# Tracing side-chain changes in a minibinder for Late endosomal/lysosomal adaptor and MAPK and MTOR activator 5

The surface covered by the binder combined the exposed edge of a β-sheet with a neighbouring helix bearing leucines and acidic residues. It belonged to Late endosomal/lysosomal adaptor and MAPK and MTOR activator 5 from *Smittium culicis*. Every structure and effect on binding described here came from a prediction model, so each is a plausible guess and none a measurement.

Target sequence: MIHNNDIETEHAFARLCQDRSLSDVLVTTSDSAVIHCKGELFTPPQVSDLTLLAKESCQLLARNSAASQPPAHPNNIRVSVIVNNLNISLTPINDTLFTIASKLPRQN

Starting binder, 65 residues: QKNNYLILEAKKGGKPELEAPLSDKEIKKELKNDDLGILYFVKSKIKNKSVRKVIRTFIKIIKKL

Predicted structure:
């Protein structure tokens, strides 16, 4: 049986691929294995580092919140990495990580 | 100065929502509003070990991009 999350992941990836403002869309596992990919921006070492950044950021943001709720689900977290003219968004959803990149306009 | 920033956001409750990267207007708002409880790389006087791990990984990413 295919889990509903896998279907939702495939639909989300397809929707993101239709967004012309996004140069790259990457869907990986929590172990940085690539599930879906559009674009050529990210190399495997970069994918690994982005996955680690998302994991460490989730841990930082969690801050003992598990004391009041069981940790069945990560919080709604978005990590934005802005480097030069690149804007990269990391969004962990269940056991996957969505990495979405766009180019920021240069100011003249 | 370089435009290298890290913005961490947490939303309460509900299902995670997939959102597009921040627009230029949103980036300017986040950079002006330092009291939202969002951690980003501005100064390195932070003593928390978890924050230092995040910053170290962010710096590795900057060097590769």
């Amino acid at each position: 049986m295919i889990h509903n999350n896998d279907i939702e992941t495939e639909h989300a990836f397809a929707r993101l691929c239709q967004d012309r403002s996004l140069s790259d869309v990457l869907v990986t596992t929590s172990d940085s294995a690539v599930i879906h990919c559009k674009g050529e921006l990210f190399t495997p070492p970069q994918v690994s580092d982005l996955t680690l950044l998302a994991k460490e950021s989730c841990q930082l943001l969690a801050r003992n919140s598990a004391a009041s709720q069981p940790p069945a689900h990560p919080n709604n977290i978005r990590v934005s990495v802005i480097v030069n003219n690149l804007n990269i968004s990391l969004t962990p959803i269940n056991d996957t990580l969505f990495t979405i990149a766009s180019k920021l306009p240069r100011q003249n | 100065q370089k435009n290298n920033y890290l913005i961490l956001e947490a939303k309460k409750g509900g299902k995670p929502e997939l959102e597009a990267p921040l627009s230029d207007k949103e980036i300017k708002k986040e950079l002006k509003n330092d009291d939202l409880g969002i951690l980003y790389f501005v100064k390195s006087k932070i003593k928390n070990k978890s924050v230092r791990k995040v910053i170290r990984t962010f710096i590795k990413i900057i060097k590769k991009l």

The binder's first strand paired with target R78, S80 and I82 through backbone hydrogen bonds. Its third helix lay against the target helix, from Q46 to L60. Each variant was made from the best design so far and compared with it.

## K12E and F58I

The variant with K12E and F58I ranked lower. In the binder's third helix, F58 had rested against target V81, while loop residue K12 only grazed target N76. The variant could not be placed reliably, though a smaller isoleucine may have left a hydrophobic gap.

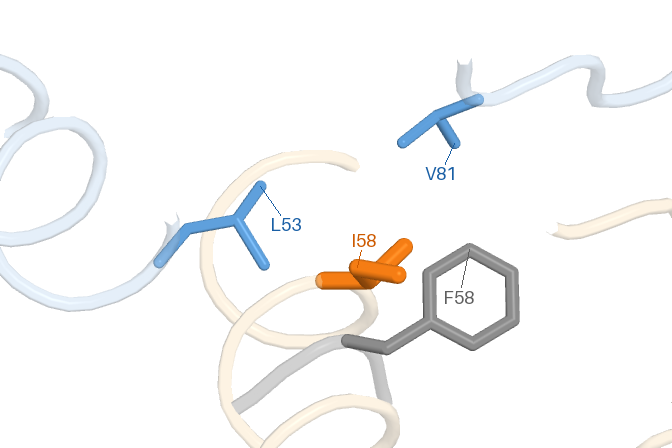
F58I near target L53 and V81, with the old side chain gray, the new one orange and target residues blue. In every panel, a dashed line is a polar contact in that particular model; the text goes by what most predictions agree on, which may be fewer bonds.

## N3Y, I7V and V54T

Together, N3Y, I7V and V54T underperformed in silico. Binder N3 had been peripheral, but I7 leaned on target I82, and V54 on target E56 and L60. No dependable pose emerged; trimming one nonpolar contact and making another polar could both have hurt.

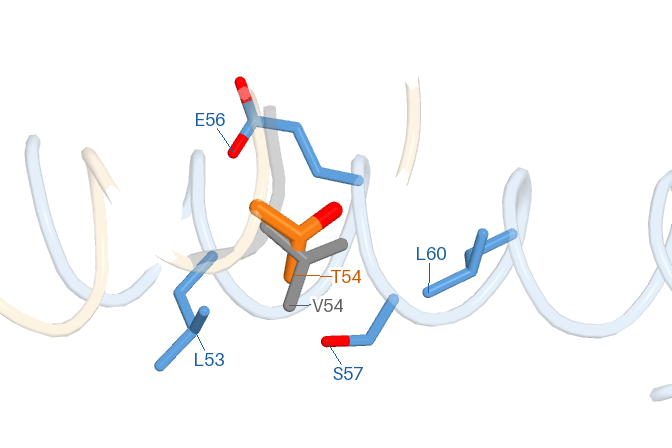
V54T with target L53, E56, S57 and L60.

## E17N and L65S

E17N with L65S left predicted binding about unchanged. Binder position 17 stayed marginal, and serine at the C-terminus still touched target V83, although binder K64 lost its contacts with target Q46. The starting design was retained.

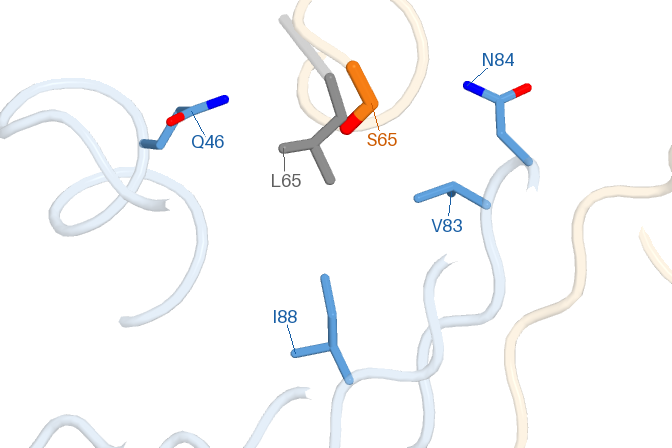
L65S with target Q46, V83, N84 and I88.

## I62Y and L65V

I62Y and L65V were predicted to diminish binding. Both original residues sat by target V83, with I62 just brushing it. Since serine had been tolerated at 65, the bulky tyrosine was the likelier cause, but there was no trustworthy pose to check.

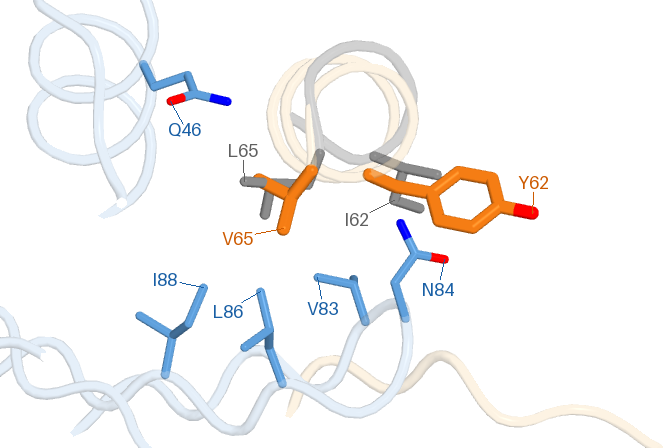
L65V and I62Y with target Q46, V83, N84, L86 and I88.

## E19L, V54Q and K64N

E19L, V54Q and K64N sent the design far lower in the ranking. They removed the charges behind two salt bridges, binder E19 to target R78 and binder K64 to target D49, and put a polar group by target L60. The pose was too uncertain to separate these effects.

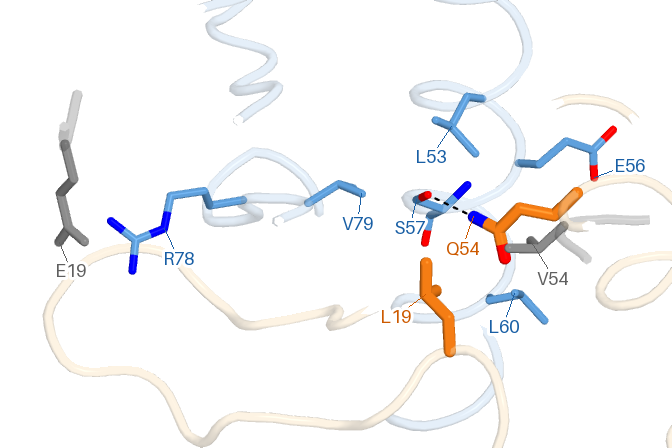
V54Q and E19L with target L53, E56, S57, L60, R78 and V79.

## E9D and L39Y

With E9D and L39Y, the design ranked about level. The shorter aspartate in the first strand kept both the backbone pairing and the salt bridge with target R78. Binder position 39, in the second helix, made no lasting target contact in either form.

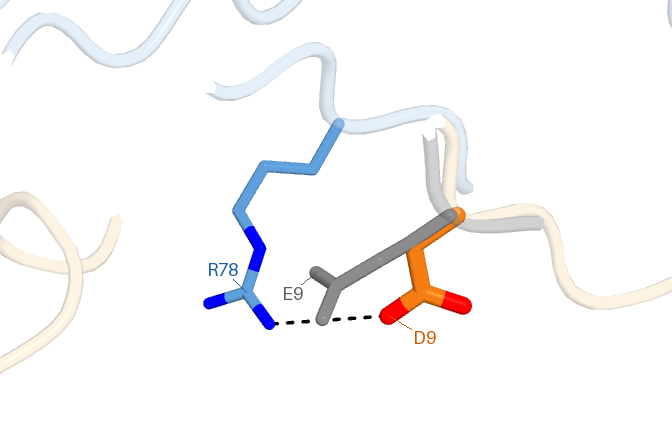
E9D beside target R78.

## G13A, P16Q and K60E

G13A, P16Q and K60E made little difference in silico. In the binder's loop, A13 lost a hydrogen bond to target N76, while Q16 traded contact with target I93 for N76, T91 and a hydrogen bond to the I77 backbone. Binder E60 gave up the salt bridge to target D49, so gains and losses may have cancelled.

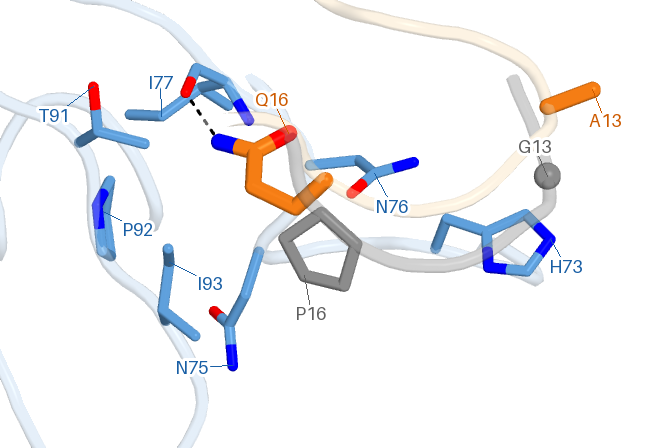
P16Q and G13A with target residues including N76, I77, T91 and I93.

## E17F and K64H

The variant carrying E17F and K64H was predicted to bind more tightly and became the best design so far. In the binder's second strand, E17 had hardly reached the target. Phenylalanine lay against target N76, I77 and R78, with a backbone hydrogen bond to T91.

Binder H64 kept a hydrogen bond to target Q46 but lost the D49 salt bridge. The ring's broad contact seemed the likelier benefit, though neither change was tested alone.

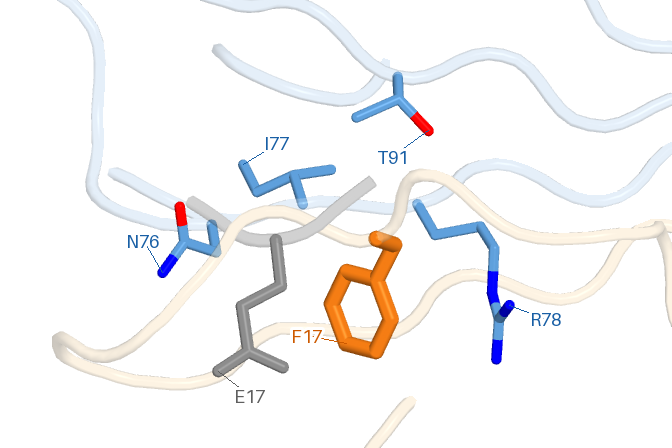
E17F with target N76, I77, R78 and T91.

## N4Y and S50F

N4Y plus S50F ranked about the same and was not kept. Binder Y4 settled against target V83, and F50, in the third helix, extended serine's contact with target L60 to Q59 and R63. The extra contact brought no evident gain.

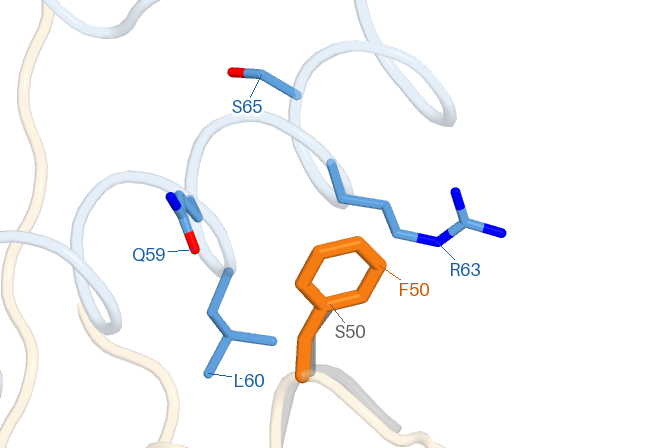
S50F with target Q59, L60, R63 and S65.

## N3V, L6Y and K53E

N3V, L6Y and K53E were predicted to diminish binding sharply. Binder N3 had only skimmed target I82, whereas L6 met target L53 and binder K53 lay against target E56. With no credible pose, crowding by tyrosine and repulsion between glutamates remained conjectures.

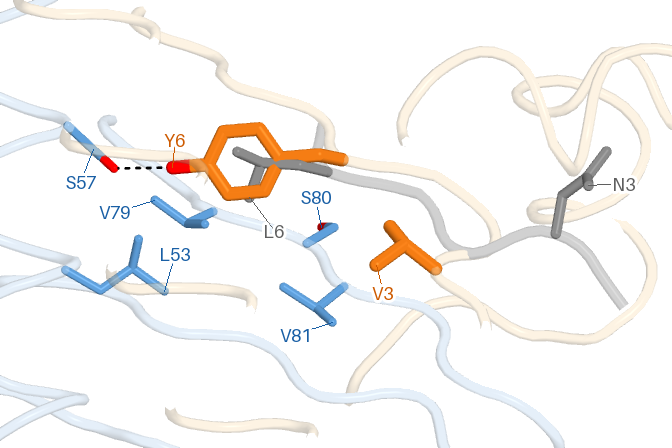
L6Y and N3V with target L53, S57, V79, S80 and V81.

## E9W, P21H and D24L

The combination of E9W, P21H and D24L underperformed in silico. The binder adopted a different pose, in which W9 touched target I82 instead of pairing with R78. Binder H21 lost proline's contacts around target N87, S89 and I100, and L24 found no stable partner. The rearrangement obscured which change was responsible.

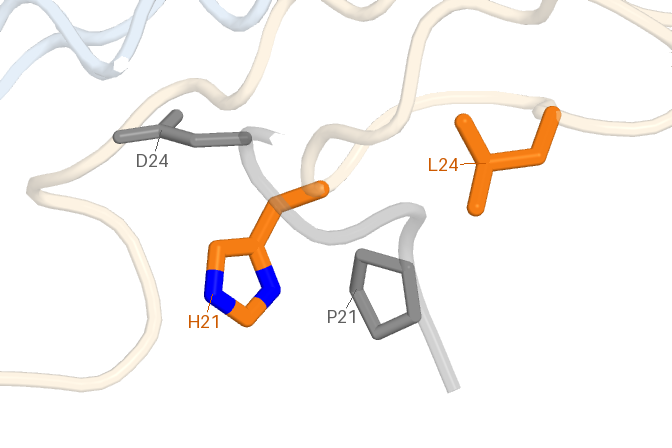
P21H and D24L, with the old binder laid onto the new pose and no target residue near enough to draw.

## E9W, A10P and S50F

E9W, A10P and S50F were predicted to boost binding greatly, and all three were carried forward. Binder W9 gave up the salt bridge but kept backbone pairing with target R78, lay along its side chain and hydrogen-bonded to target S80. Such stacking suits an aromatic ring beside arginine. Binder F50 covered target L60 and R63.

Like alanine before it, binder P10 made little contact, but it may have stiffened the strand's end. The pose shifted, bringing binder K11 onto target I77, F17 onto target L61 and I62 onto target V83. No single change could take the credit.

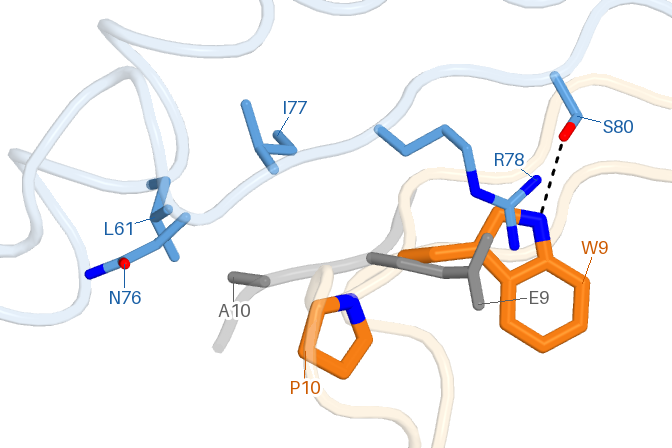
E9W and A10P with target L61, N76, I77, R78 and S80.

## N4Y and H64N

Pairing N4Y with H64N gave much weaker predicted binding. Binder N64 preserved the backbone hydrogen bond to target Q46. Y4 again reached target V83, but along the same strand and the following loop, binder L6 lost target L53 and K11 lost target I77.

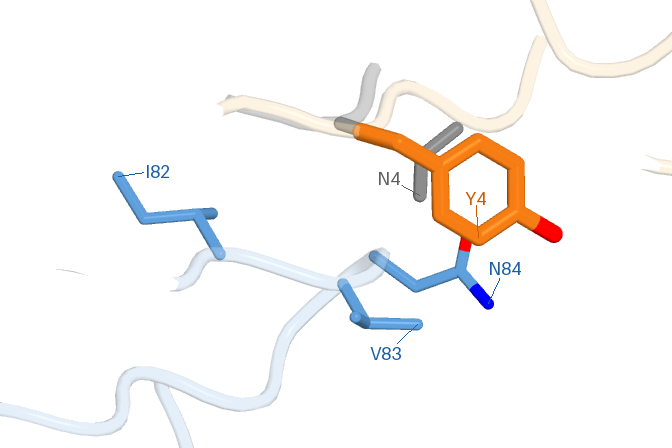
N4Y with target I82, V83 and N84.

## N4Y and V51Q

N4Y with V51Q ranked far lower. Binder Q51 still touched target L60, as valine had, while Y4 met target V83 and the same L6 and K11 contacts disappeared. The repetition suggested that tyrosine, tolerated earlier, pulled the strand out of place in the shifted pose.

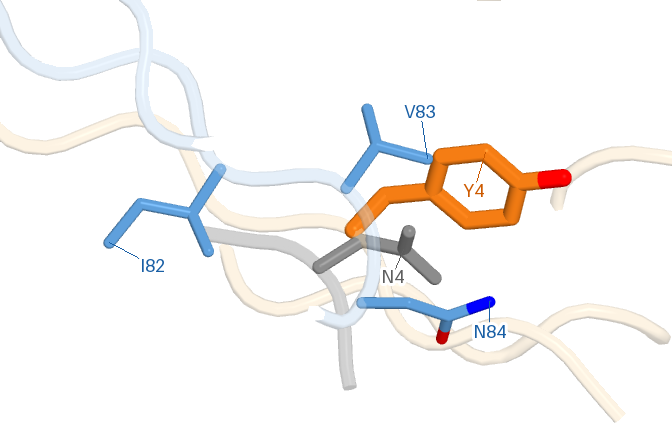
N4Y beside target I82, V83 and N84.

## A20V and H64N

A20V and H64N outperformed the best design so far in silico and were kept. Binder N64 held the backbone hydrogen bond to target Q46, and binder N4 gained one to the backbone of target N84. Position 20 had no consistent target contact, so the interface explained little, although valine generally favors strands like this one. The result also pointed to N4Y as the problem in the earlier H64N variant.

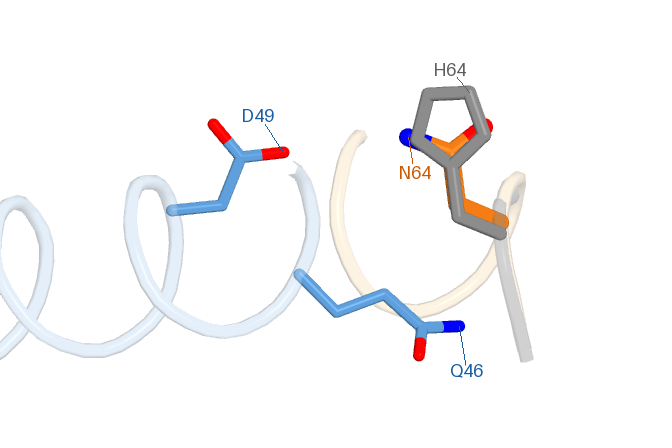
H64N with target Q46 and D49.

## Y5R and N48D

With Y5R and N48D, the design was predicted to bind more weakly. Binder R5 retained tyrosine's pairing and contact with target I82, and loop residue D48, previously a marginal asparagine, formed a salt bridge with target R63. The contacts did not explain the decline, though arginine may have been a poorer cover for isoleucine.

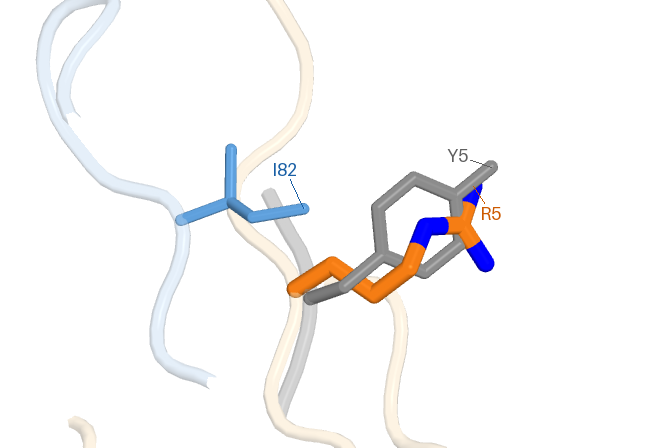
Y5R beside target I82.

## L8I and K11I

L8I and K11I had no clear effect on predicted binding and were set aside. Binder I8 matched leucine's contacts with target S57 and V79. I11 kept the backbone pairing with target N76 while exchanging N75 for T91, and binder W9 lost its hydrogen bond to target S80.

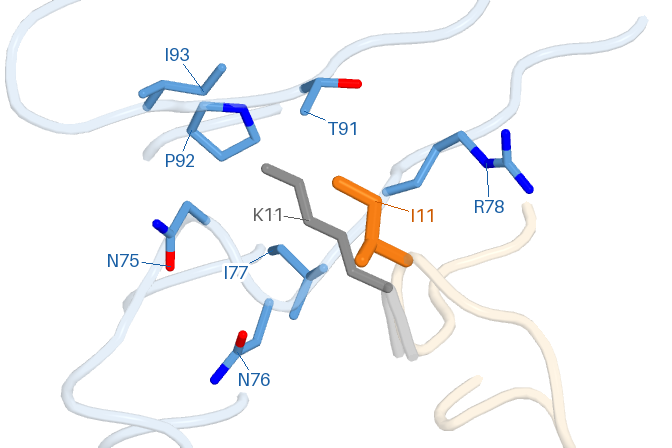
K11I with target residues including N75, N76, I77 and T91.

## K2E, F50S and V51L

K2E, F50S and V51L underperformed by a wide margin in silico. Binder E2 scarcely reached target N84, and L51 kept valine's contact with target L60. Serine at 50 still touched L60 and hydrogen-bonded to target R63, but probably buried far less surface than the ring had.

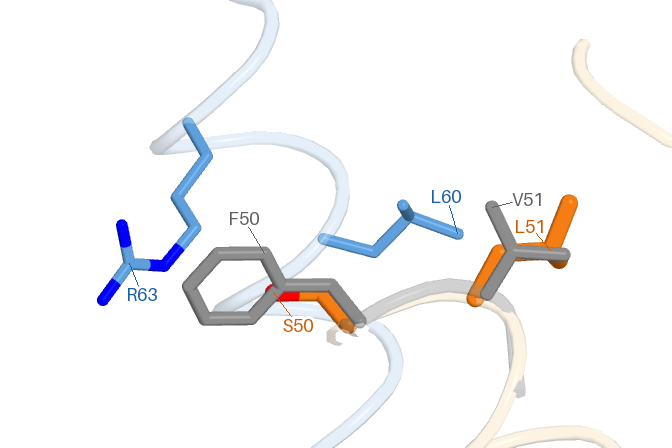
F50S and V51L with target L60 and R63.

## F17N and F50W

The F17N and F50W variant ranked lower. Binder N17 still touched target L61, and W50 added target Q59 to L60 and R63. A small polar group may have suited the leucine poorly, or tryptophan may have been oversized; the variant could not distinguish these.

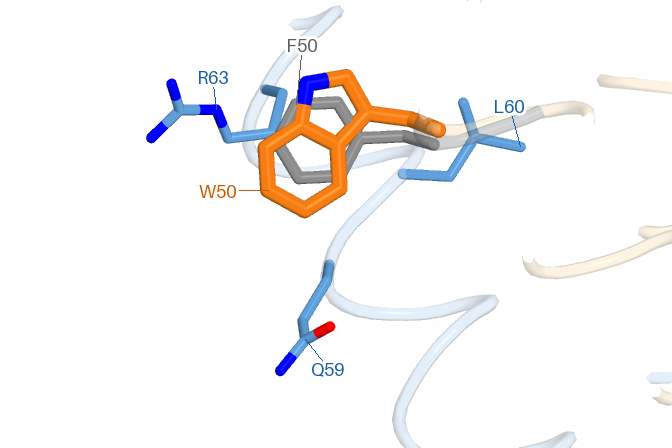
F50W with target Q59, L60 and R63.

## The resulting design

The best design overall carried E9W, A10P, E17F, A20V, S50F and K64N, the last by way of histidine. It ranked far higher than the start, with a confidently predicted interface.

Final binder: QKNNYLILWPKKGGKPFLEVPLSDKEIKKELKNDDLGILYFVKSKIKNKFVRKVIRTFIKIIKNL

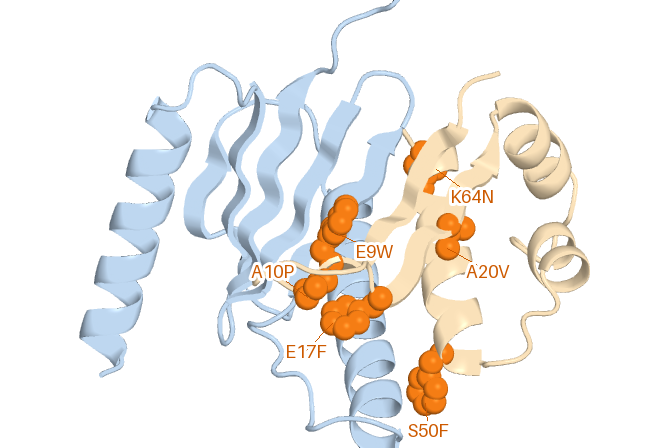
The whole final complex, with the target pale blue, the binder pale orange and side chains that differ from the start as orange spheres.

## What the predictions favor

The predictions favor a binder strand whose positions 5, 7 and 9 pair with target I82, S80 and R78, followed by a loop that pairs with N76. Aromatic residues at binder 5 and 9 suit I82 and R78, while aliphatic ones at 6 and 8 meet target L53 and V79. The best design also used proline at 10, valine at 20 and phenylalanine at 17, against target L61, though none was tested alone.

Along the binder's third helix, they favor nonpolar cover: F50, V51 and V54 over target L60, I61 by L50 and L53, F58 on V81, and I62 by V83. Salt bridges to target D49 appear less important, and asparagine suffices at binder 64.

The changes to avoid, all inferred from combined variants, are tyrosine at binder 4 in the final pose or at 6 and 62, polar residues at 54, and smaller replacements for the rings at 17, 50 and 58.